# Fitting a minibinder to a greasy patch with a polar rim

An exposed hydrophobic surface poses a problem of fit: a binder must cover its oily side chains closely without stranding the polar groups beside them. On this target, a polyketide cyclase / dehydrase and lipid transport protein from Pseudomonadota, the site combined leucine-rich helix, strands and loops with a tryptophan and a scattering of charges.

Target sequence: MKIEFLRDIAAPKELVWQVITDFSAYGEWNPFVTACDAELRAGAPISMTVVLGKNVRDQVEFVSQVIPGELFEYRMKPAGPLLHSYRQHEVIALDDGNTRYRSTFELNGWISGLVGLSLGSALEDGFQGMTDSLVSRAESLV

Starting binder, 68 residues: EEFSEEVLEEFARLRREPPTGIGLYELAEELKDPRNFERKARVFARQRGVSYEQAARFLAELREAIPQ

Predicted structure:
Amino acid sequence: MKIEFLRDIAAPKELVWQVITDFSAYGEWNPFVTACDAELRAGAPISMTVVLGKNVRDQVEFVSQVIPGELFEYRMKPAGPLLHSYRQHEVIALDDGNTRYRSTFELNGWISGLVGLSLGSALEDGFQGMTDSLVSRAESLV
Amino acid sequence: EEFSEEVLEEFARLRREPPTGIGLYELAEELKDPRNFERKARVFARQRGVSYEQAARFLAELREAIPQ
Repeated sequence: MKIEFLRDIAAPKELVWQVITDFSAYGEWNPFVTACDAELRAGAPISMTVVLGKNVRDQVEFVSQVIPGELFEYRMKPAGPLLHSYRQHEVIALDDGNTRYRSTFELNGWISGLVGLSLGSALEDGFQGMTDSLVSRAESLV
Repeated sequence: EEFSEEVLEEFARLRREPPTGIGLYELAEELKDPRNFERKARVFARQRGVSYEQAARFLAELREAIPQ
């Protein structure tokens, strides 16, 4: 299962990057990840409070890739062949000084189809809400 | 179709190392409702090419293994 959002944001890449990587401020704008503690370093934990429909969960994942000013990615600890995922955030400078933000989530494994049936809508709504609020937050700071 | 040795080893692993990850808790909660359990087992059986009874056994093990 793959969920992807692309949005053009009327803000400079550096500002969008600063908003998405200011993890301690997530609670001010992010309706999906309402609290976050992370270091942008491969192998470091990322601790999140995640709103999944009616449920709120604390989730610890691990940073897998950082390209400073451009991209960061984190992954769940794989549950063997059952389930594995990543979430990737990318900011791309456009020629007009605006930014293209890409949010990518992929979920694979034996039970990914069942997790998709249970949470696919909640995940999609959460990623959309986070994307919409990132746009609003970044543009408000211009 | 029967579960492979890989799947049977995974049942044993679930007992030793409970899985964690996004959506696993919510799936386990849904599996507590018999109607949701039956529906999910039918879907899983189709996805894995196994009998309903084998799928139901796997999901029962998964539900019990996921931390509540």

Every structure here, and every gain, loss or tie, came from computation rather than measurement. A script chose the mutations, and each candidate was built on the current lead, the best design up to that point.

## 1. Ile22Ala, Leu24His, Phe44Val

For Ile22Ala, Leu24His and Phe44Val, the predicted verdict was much weaker binding. No reliable pose emerged. The binder's Ile22 had rested on target Leu52, Phe105 and Leu123, its Leu24 on Leu83, and its Phe44 on Ile111 and Leu114. Shrinking two hydrophobic side chains and making another polar probably removed too much packing.

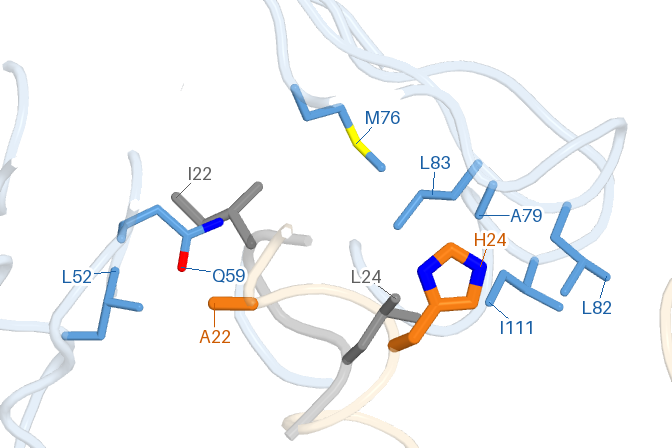
Ile22Ala and Leu24His laid onto the earlier pose near target Leu52 and Leu83, with old side chains gray, new ones orange and target residues blue. These views use one predicted model apiece and draw its polar contacts as dashes; the discussion ignores those that don't recur across predictions.

## 2. Pro19Ala, Lys40Arg, Arg48Glu

Introduced into the current lead, Pro19Ala, Lys40Arg and Arg48Glu produced a predicted loss in binding. In the binder's third helix, Arg40 kept target Leu114 and added a hydrogen bond to Ser118, but Glu48 only grazed target Trp110, where arginine had packed. Binder Phe44 also lost target Ile111. These losses may have outweighed the new bond.

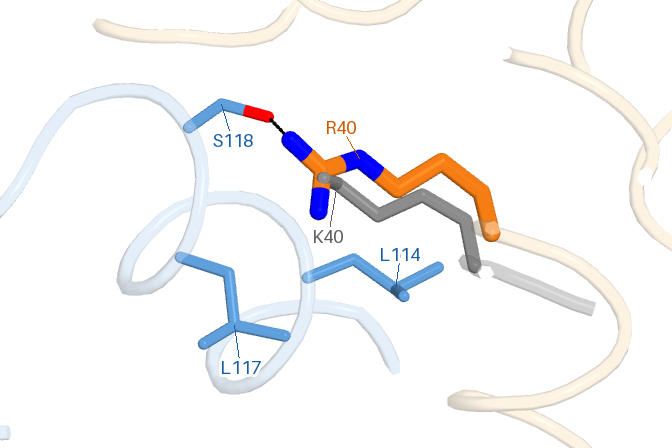
Lys40Arg beside target Leu114, Leu117 and Ser118.

## 3. Glu6Gln, Arg13Gln, Leu14Ile

Glu6Gln, Arg13Gln and Leu14Ile appeared to have little effect on modelled binding. Along the binder's first helix, Gln6 loosened from target Trp110 and Gln13 lost a faint touch on Gly80 and Pro81, while Ile14 settled against Leu82. The small changes may have cancelled out.

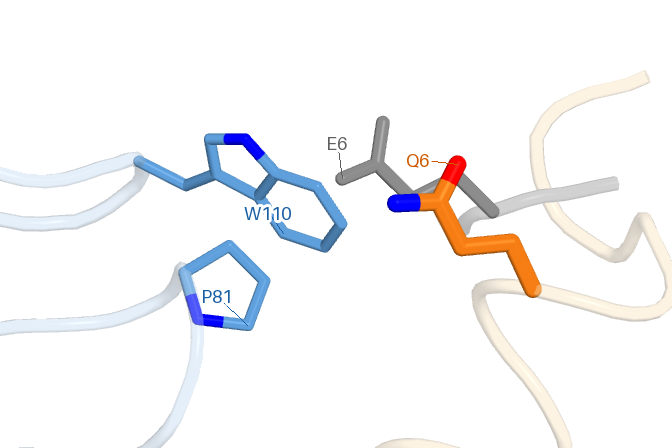
Glu6Gln near target Pro81 and Trp110.

## 4. Ile22His

According to the structural model, Ile22His decreased binding. This binder loop residue left target Leu52, Phe105 and Leu123 and lay against Met76 instead. A polar imidazole was probably a poor substitute for isoleucine in that oily cluster, even though binder Leu24 picked up target Ile111.

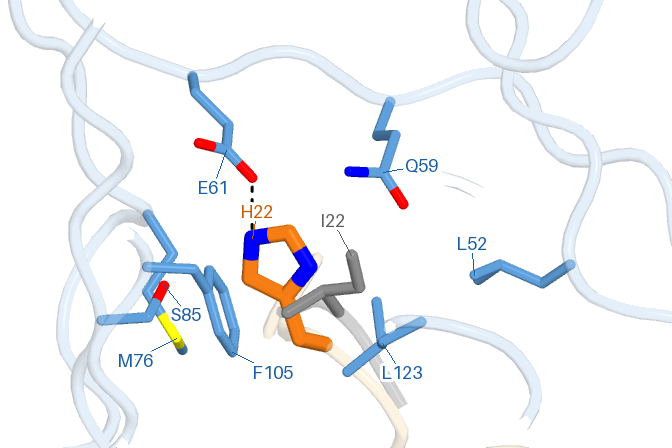
Ile22His among target Leu52, Met76, Phe105 and Leu123.

## 5. Val7Arg

The Val7Arg variant was expected to roughly keep the current lead's affinity. Arginine only brushed target Trp110, where valine had packed, and binder Ile22 lost target Phe105. New contacts, from binder Phe11 to target Leu82 and binder Thr20 to target Lys77, perhaps compensated.

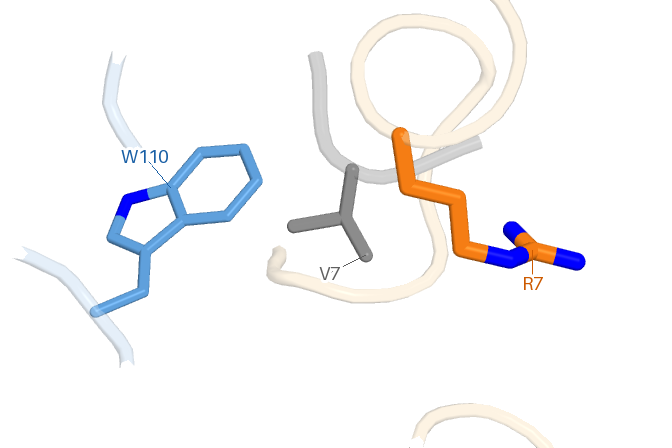
Val7Arg next to target Trp110.

## 6. Tyr25Trp, Glu26Lys, Leu27Tyr

The computed call on Tyr25Trp, Glu26Lys and Leu27Tyr was far weaker binding. The binder's second helix had met target Arg57 through Tyr25 packing and a Glu26 salt bridge, while its Leu27 covered target Leu114. Charge reversal beside arginine and extra bulk were both plausible culprits, but there was no trustworthy pose to inspect.

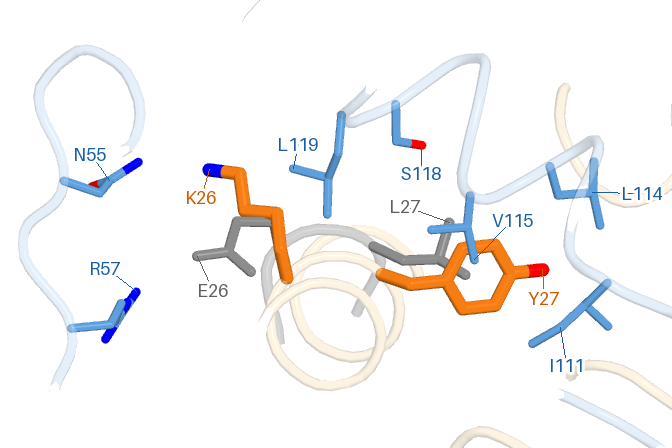
Leu27Tyr and Glu26Lys with target Arg57, Leu114 and Leu119.

## 7. Phe3Glu, Pro19Ser, Glu26Asp

Added to the current lead, Phe3Glu, Pro19Ser and Glu26Asp made essentially no net change in predicted binding. Binder positions 3 and 19 had little or no target contact. Asp26 preserved the salt bridge to target Arg57 and the packing on Leu119, suggesting that a shorter acid could serve, although binder Tyr25 slipped off Arg57.

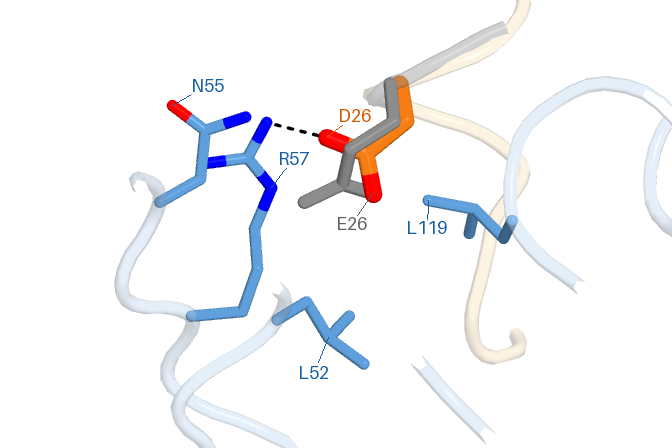
Glu26Asp with target Asn55, Arg57 and Leu119.

## 8. Glu6Lys, Glu10Asp, Phe58Asp

In the prediction, Glu6Lys, Glu10Asp and Phe58Asp appeared to impair binding severely, leaving the pose uncertain. Binder Glu6 and Glu10 had leaned on target Trp110, with Glu10 also reaching Pro81 and Leu82. Phe58, in the binder's fourth helix, had covered target Leu82, so a carboxylate there may have been especially costly.

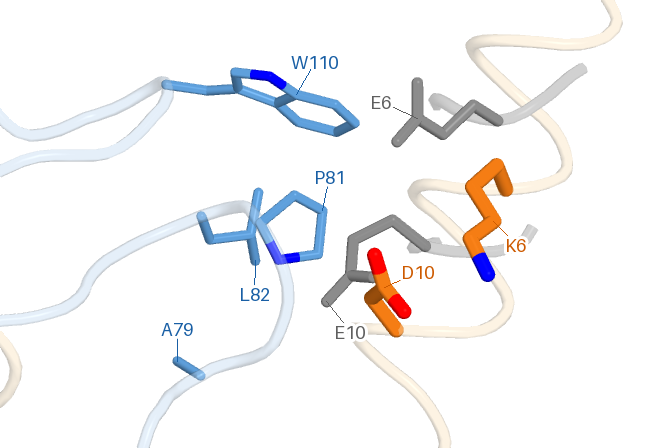
Glu10Asp and Glu6Lys near target Pro81, Leu82 and Trp110.

## 9. Lys40Phe

The structural model indicated that Lys40Phe increased binding. Lysine, in the binder's third helix, had packed only on target Leu114, whereas phenylalanine spread across Leu114, Leu117 and Ser118. An uncharged ring of this size presumably covered the greasy helix face better, even as binder Ile22 lost target Phe105. This candidate became the current lead.

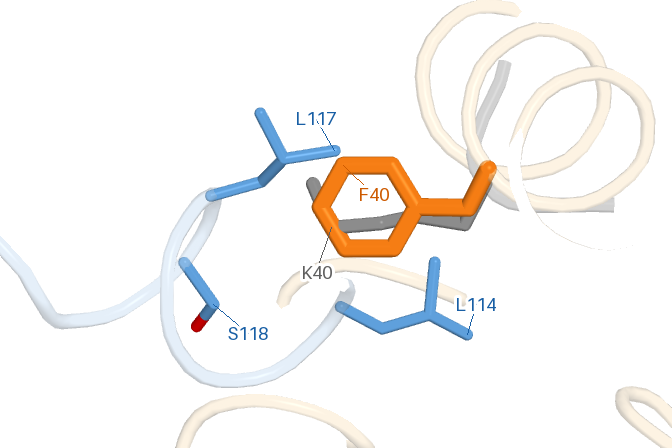
Lys40Phe against target Leu114, Leu117 and Ser118.

## 10. Glu10Val, Pro18Lys, Val43Ile

The variant with Glu10Val, Pro18Lys and Val43Ile was predicted to gain affinity. Binder position 10 moved from target Pro81 and Leu82 to Ala79, and binder Arg13 now packed on target Lys77 and hydrogen-bonded to the Pro78 backbone. Binder Ile43 kept target Leu114 and Leu117, while Lys18 made no lasting contact. Removing a charge beside the target's nonpolar loop may have helped, though no mutation was tested alone. All three were carried forward.

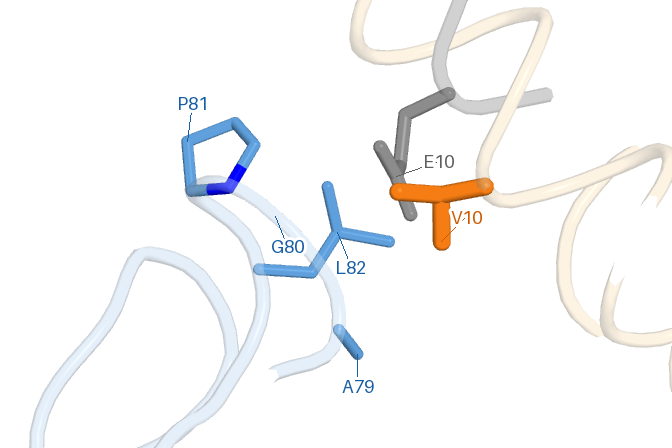
Glu10Val beside target Ala79, Pro81 and Leu82.

## 11. Arg13His, Gly21Arg, Arg48Glu

With Arg13His, Gly21Arg and Arg48Glu, computed binding was greatly weakened. Binder Arg21 hydrogen-bonded to the backbone of target Lys77 and Pro78, though close to the lysine's like charge. Meanwhile, binder His13 let go of that loop, Glu48 scarcely reached target Trp110, and Ile22 left target Phe105 and Leu123. The new bonds apparently could not replace the lost contacts.

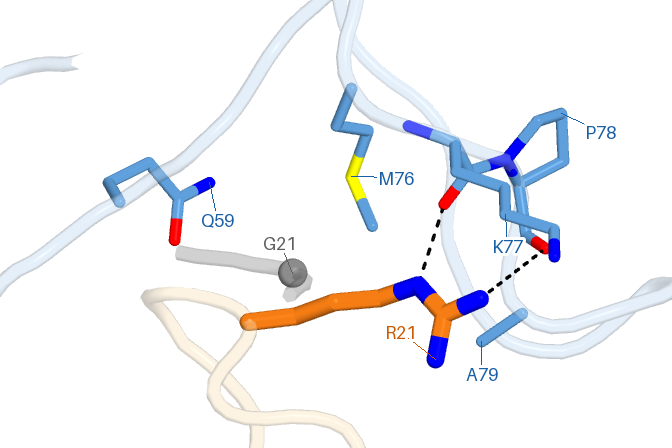
Gly21Arg near target Met76, Lys77, Pro78 and Ala79.

## 12. Gly23Val, Leu24Val, Phe40Trp

Placed in the current lead, Gly23Val, Leu24Val and Phe40Trp brought a predicted loss in binding. Binder Val23 gained target Val115, Leu119 and Leu123, and Trp40 covered Leu114, Leu117 and Ser118. However, binder Val24 hardly reached target Leu83, and Ile22 lost Phe105 and Leu123. Filling the space at glycine may have displaced its neighbor.

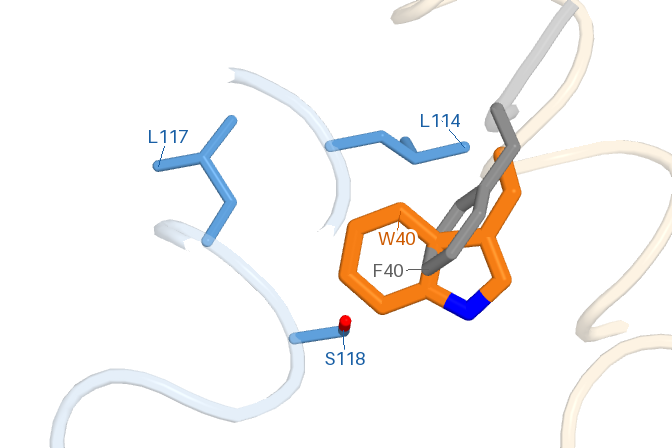
Phe40Trp over target Leu114, Leu117 and Ser118.

## 13. Leu24Ile, Tyr25Gln, Arg48Ile

Leu24Ile, Tyr25Gln and Arg48Ile appeared to damage modelled binding badly. The original binder residues had packed on target Leu83, Arg57 and Trp110, respectively. Without a dependable pose the causes could not be separated, but the set removed both a ring facing an arginine and an arginine facing a ring.

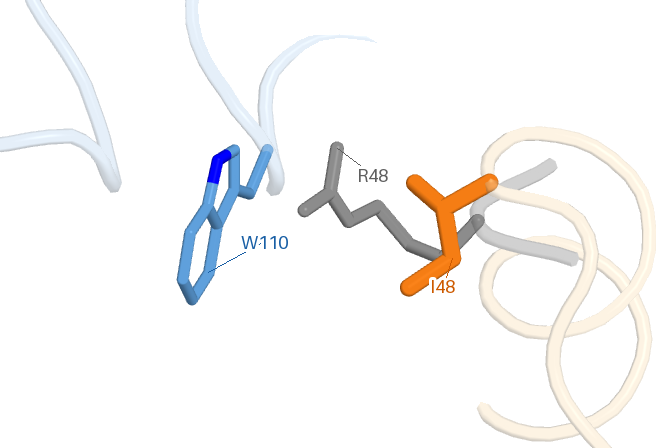
Arg48Ile laid onto the earlier pose beside target Trp110.

## 14. Tyr25Trp, Glu30Trp, Arg48Gln

According to the model, Tyr25Trp, Glu30Trp and Arg48Gln sharply decreased binding, and the binder could not be placed with confidence. Its Glu30 had hydrogen-bonded to target Ser118. Bulky indoles there and beside target Arg57 might have crowded the rim, while glutamine removed the positive charge facing target Trp110.

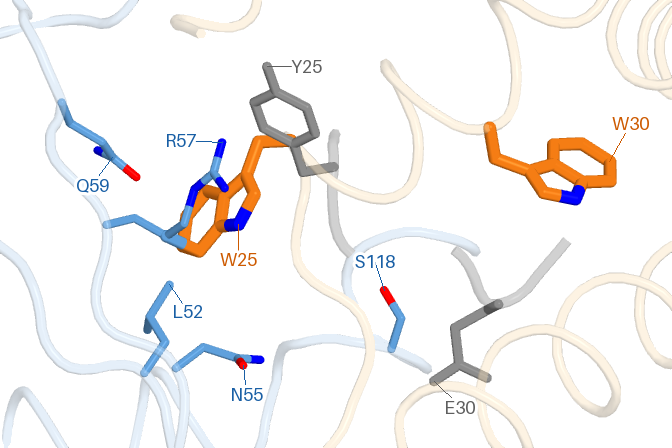
Tyr25Trp and Glu30Trp near target Arg57 and Ser118.

## 15. Glu6Leu, Ile22Glu, Tyr25Lys

The Glu6Leu, Ile22Glu and Tyr25Lys variant was expected to lose much of its affinity. No convincing pose was found. Binder Glu6 had rested on target Pro81, but the other changes looked harsher: on the earlier pose, Glu22 would bring charge to the target's Leu52 cluster, and Lys25 would face the like charge of target Arg57.

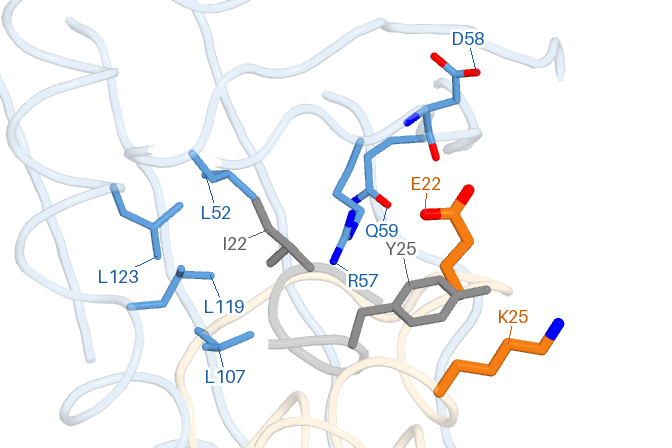
Ile22Glu and Tyr25Lys laid onto the earlier pose near target Leu52, Arg57 and Leu123.

## 16. Gly23Met, Leu27Met, Phe58Lys

For Gly23Met, Leu27Met and Phe58Lys, the prediction was far weaker binding. Binder Met23 reached target Leu83, Phe105, Leu107, Val115 and Leu119, but Ile22 lost Phe105 and Leu123, as it had alongside Val23. Binder Met27 traded target Ile111 for Val115, and Lys58 kept Trp110 while giving up Leu82 and Ile111. The added packing seemed to come at the expense of established contacts.

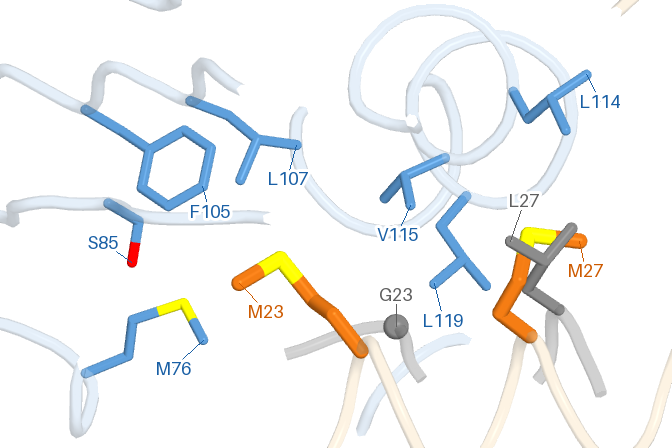
Gly23Met and Leu27Met among target Phe105, Leu114, Val115 and Leu119.

## 17. Arg48Met

Introduced into the current lead, Arg48Met produced a large loss in predicted binding. Methionine made no stable target contact, and the pose shifted, separating binder Val10 from target Ala79 and binder Arg13 from target Lys77. Arginine's flat, charged end can stack on an indole, so its contact with target Trp110 may have held the binder in register. That would fit the losses in candidates carrying glutamate, isoleucine or glutamine here.

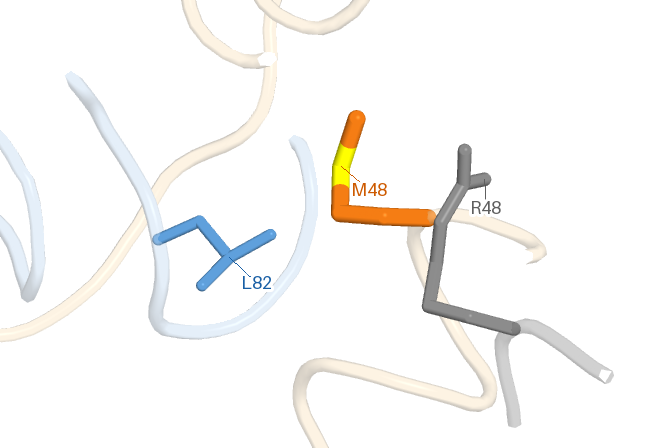
Arg48Met, with the old binder laid onto the new pose and target Leu82 drawn.

## 18. Thr20Leu, Glu30Lys, Gln54Glu

Thr20Leu, Glu30Lys and Gln54Glu appeared to improve predicted binding. Binder residue 20, previously just skimming target Gln59 and Val60, now made a backbone hydrogen bond to Gln59, and neighboring Pro19 packed on target Asp58, Gln59 and Val60. Binder Lys30 lost the hydrogen bond to target Ser118 but kept the packing, Ile22 lost target Phe105, and Glu54 stayed off the interface. Closer seating of the loop on the target strand may explain the gain. All three mutations were kept.

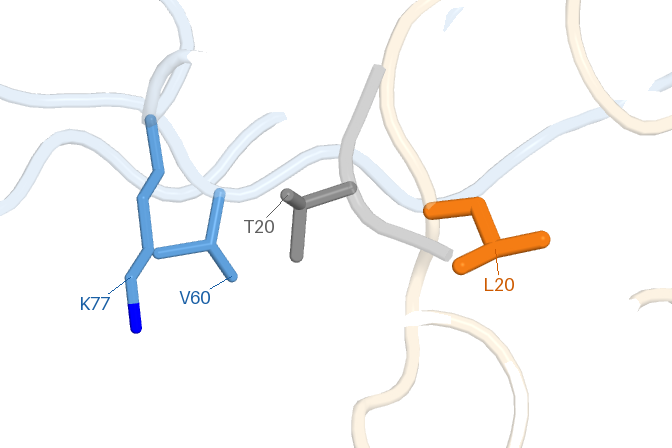
Thr20Leu near target Val60 and Lys77.

## What the predictions favor

Candidate 18 was the best overall, with a confidently modelled interface and far better predicted binding than the start. It carried Glu10Val, Pro18Lys, Thr20Leu, Glu30Lys, Lys40Phe, Val43Ile and Gln54Glu.

Final binder: EEFSEEVLEVFARLRREKPLGIGLYELAEKLKDPRNFERFARIFARQRGVSYEEAARFLAELREAIPQ

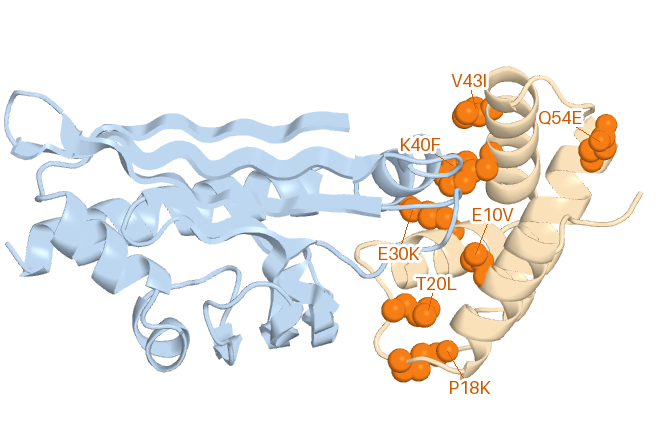
The final complex, with the target pale blue, the binder pale orange and side chains that differ from the start as orange spheres.

The predictions favored a hydrophobic cover over target Ile111, Leu114 and Leu117, supplied by binder Leu27, Phe40, Ile43, Phe44, Leu59 and Leu62, with Leu24 and Phe58 reaching target Leu83 and Leu82. Single mutations gave the clearest guidance: phenylalanine over lysine at binder position 40, isoleucine over histidine at 22 beside target Leu52 and Leu123, and arginine over methionine at 48 against target Trp110.

At the rim, the favored design met target Arg57 with Tyr25 and an acid at 26, and laid its loop backbone along target Gln59. Evidence from combined mutations, and so less certain, argued against positive charge facing target Arg57, charge at binder positions 22 or 58, and bulk in place of binder Gly23. New contacts tended not to pay when they cost the binder its existing anchors.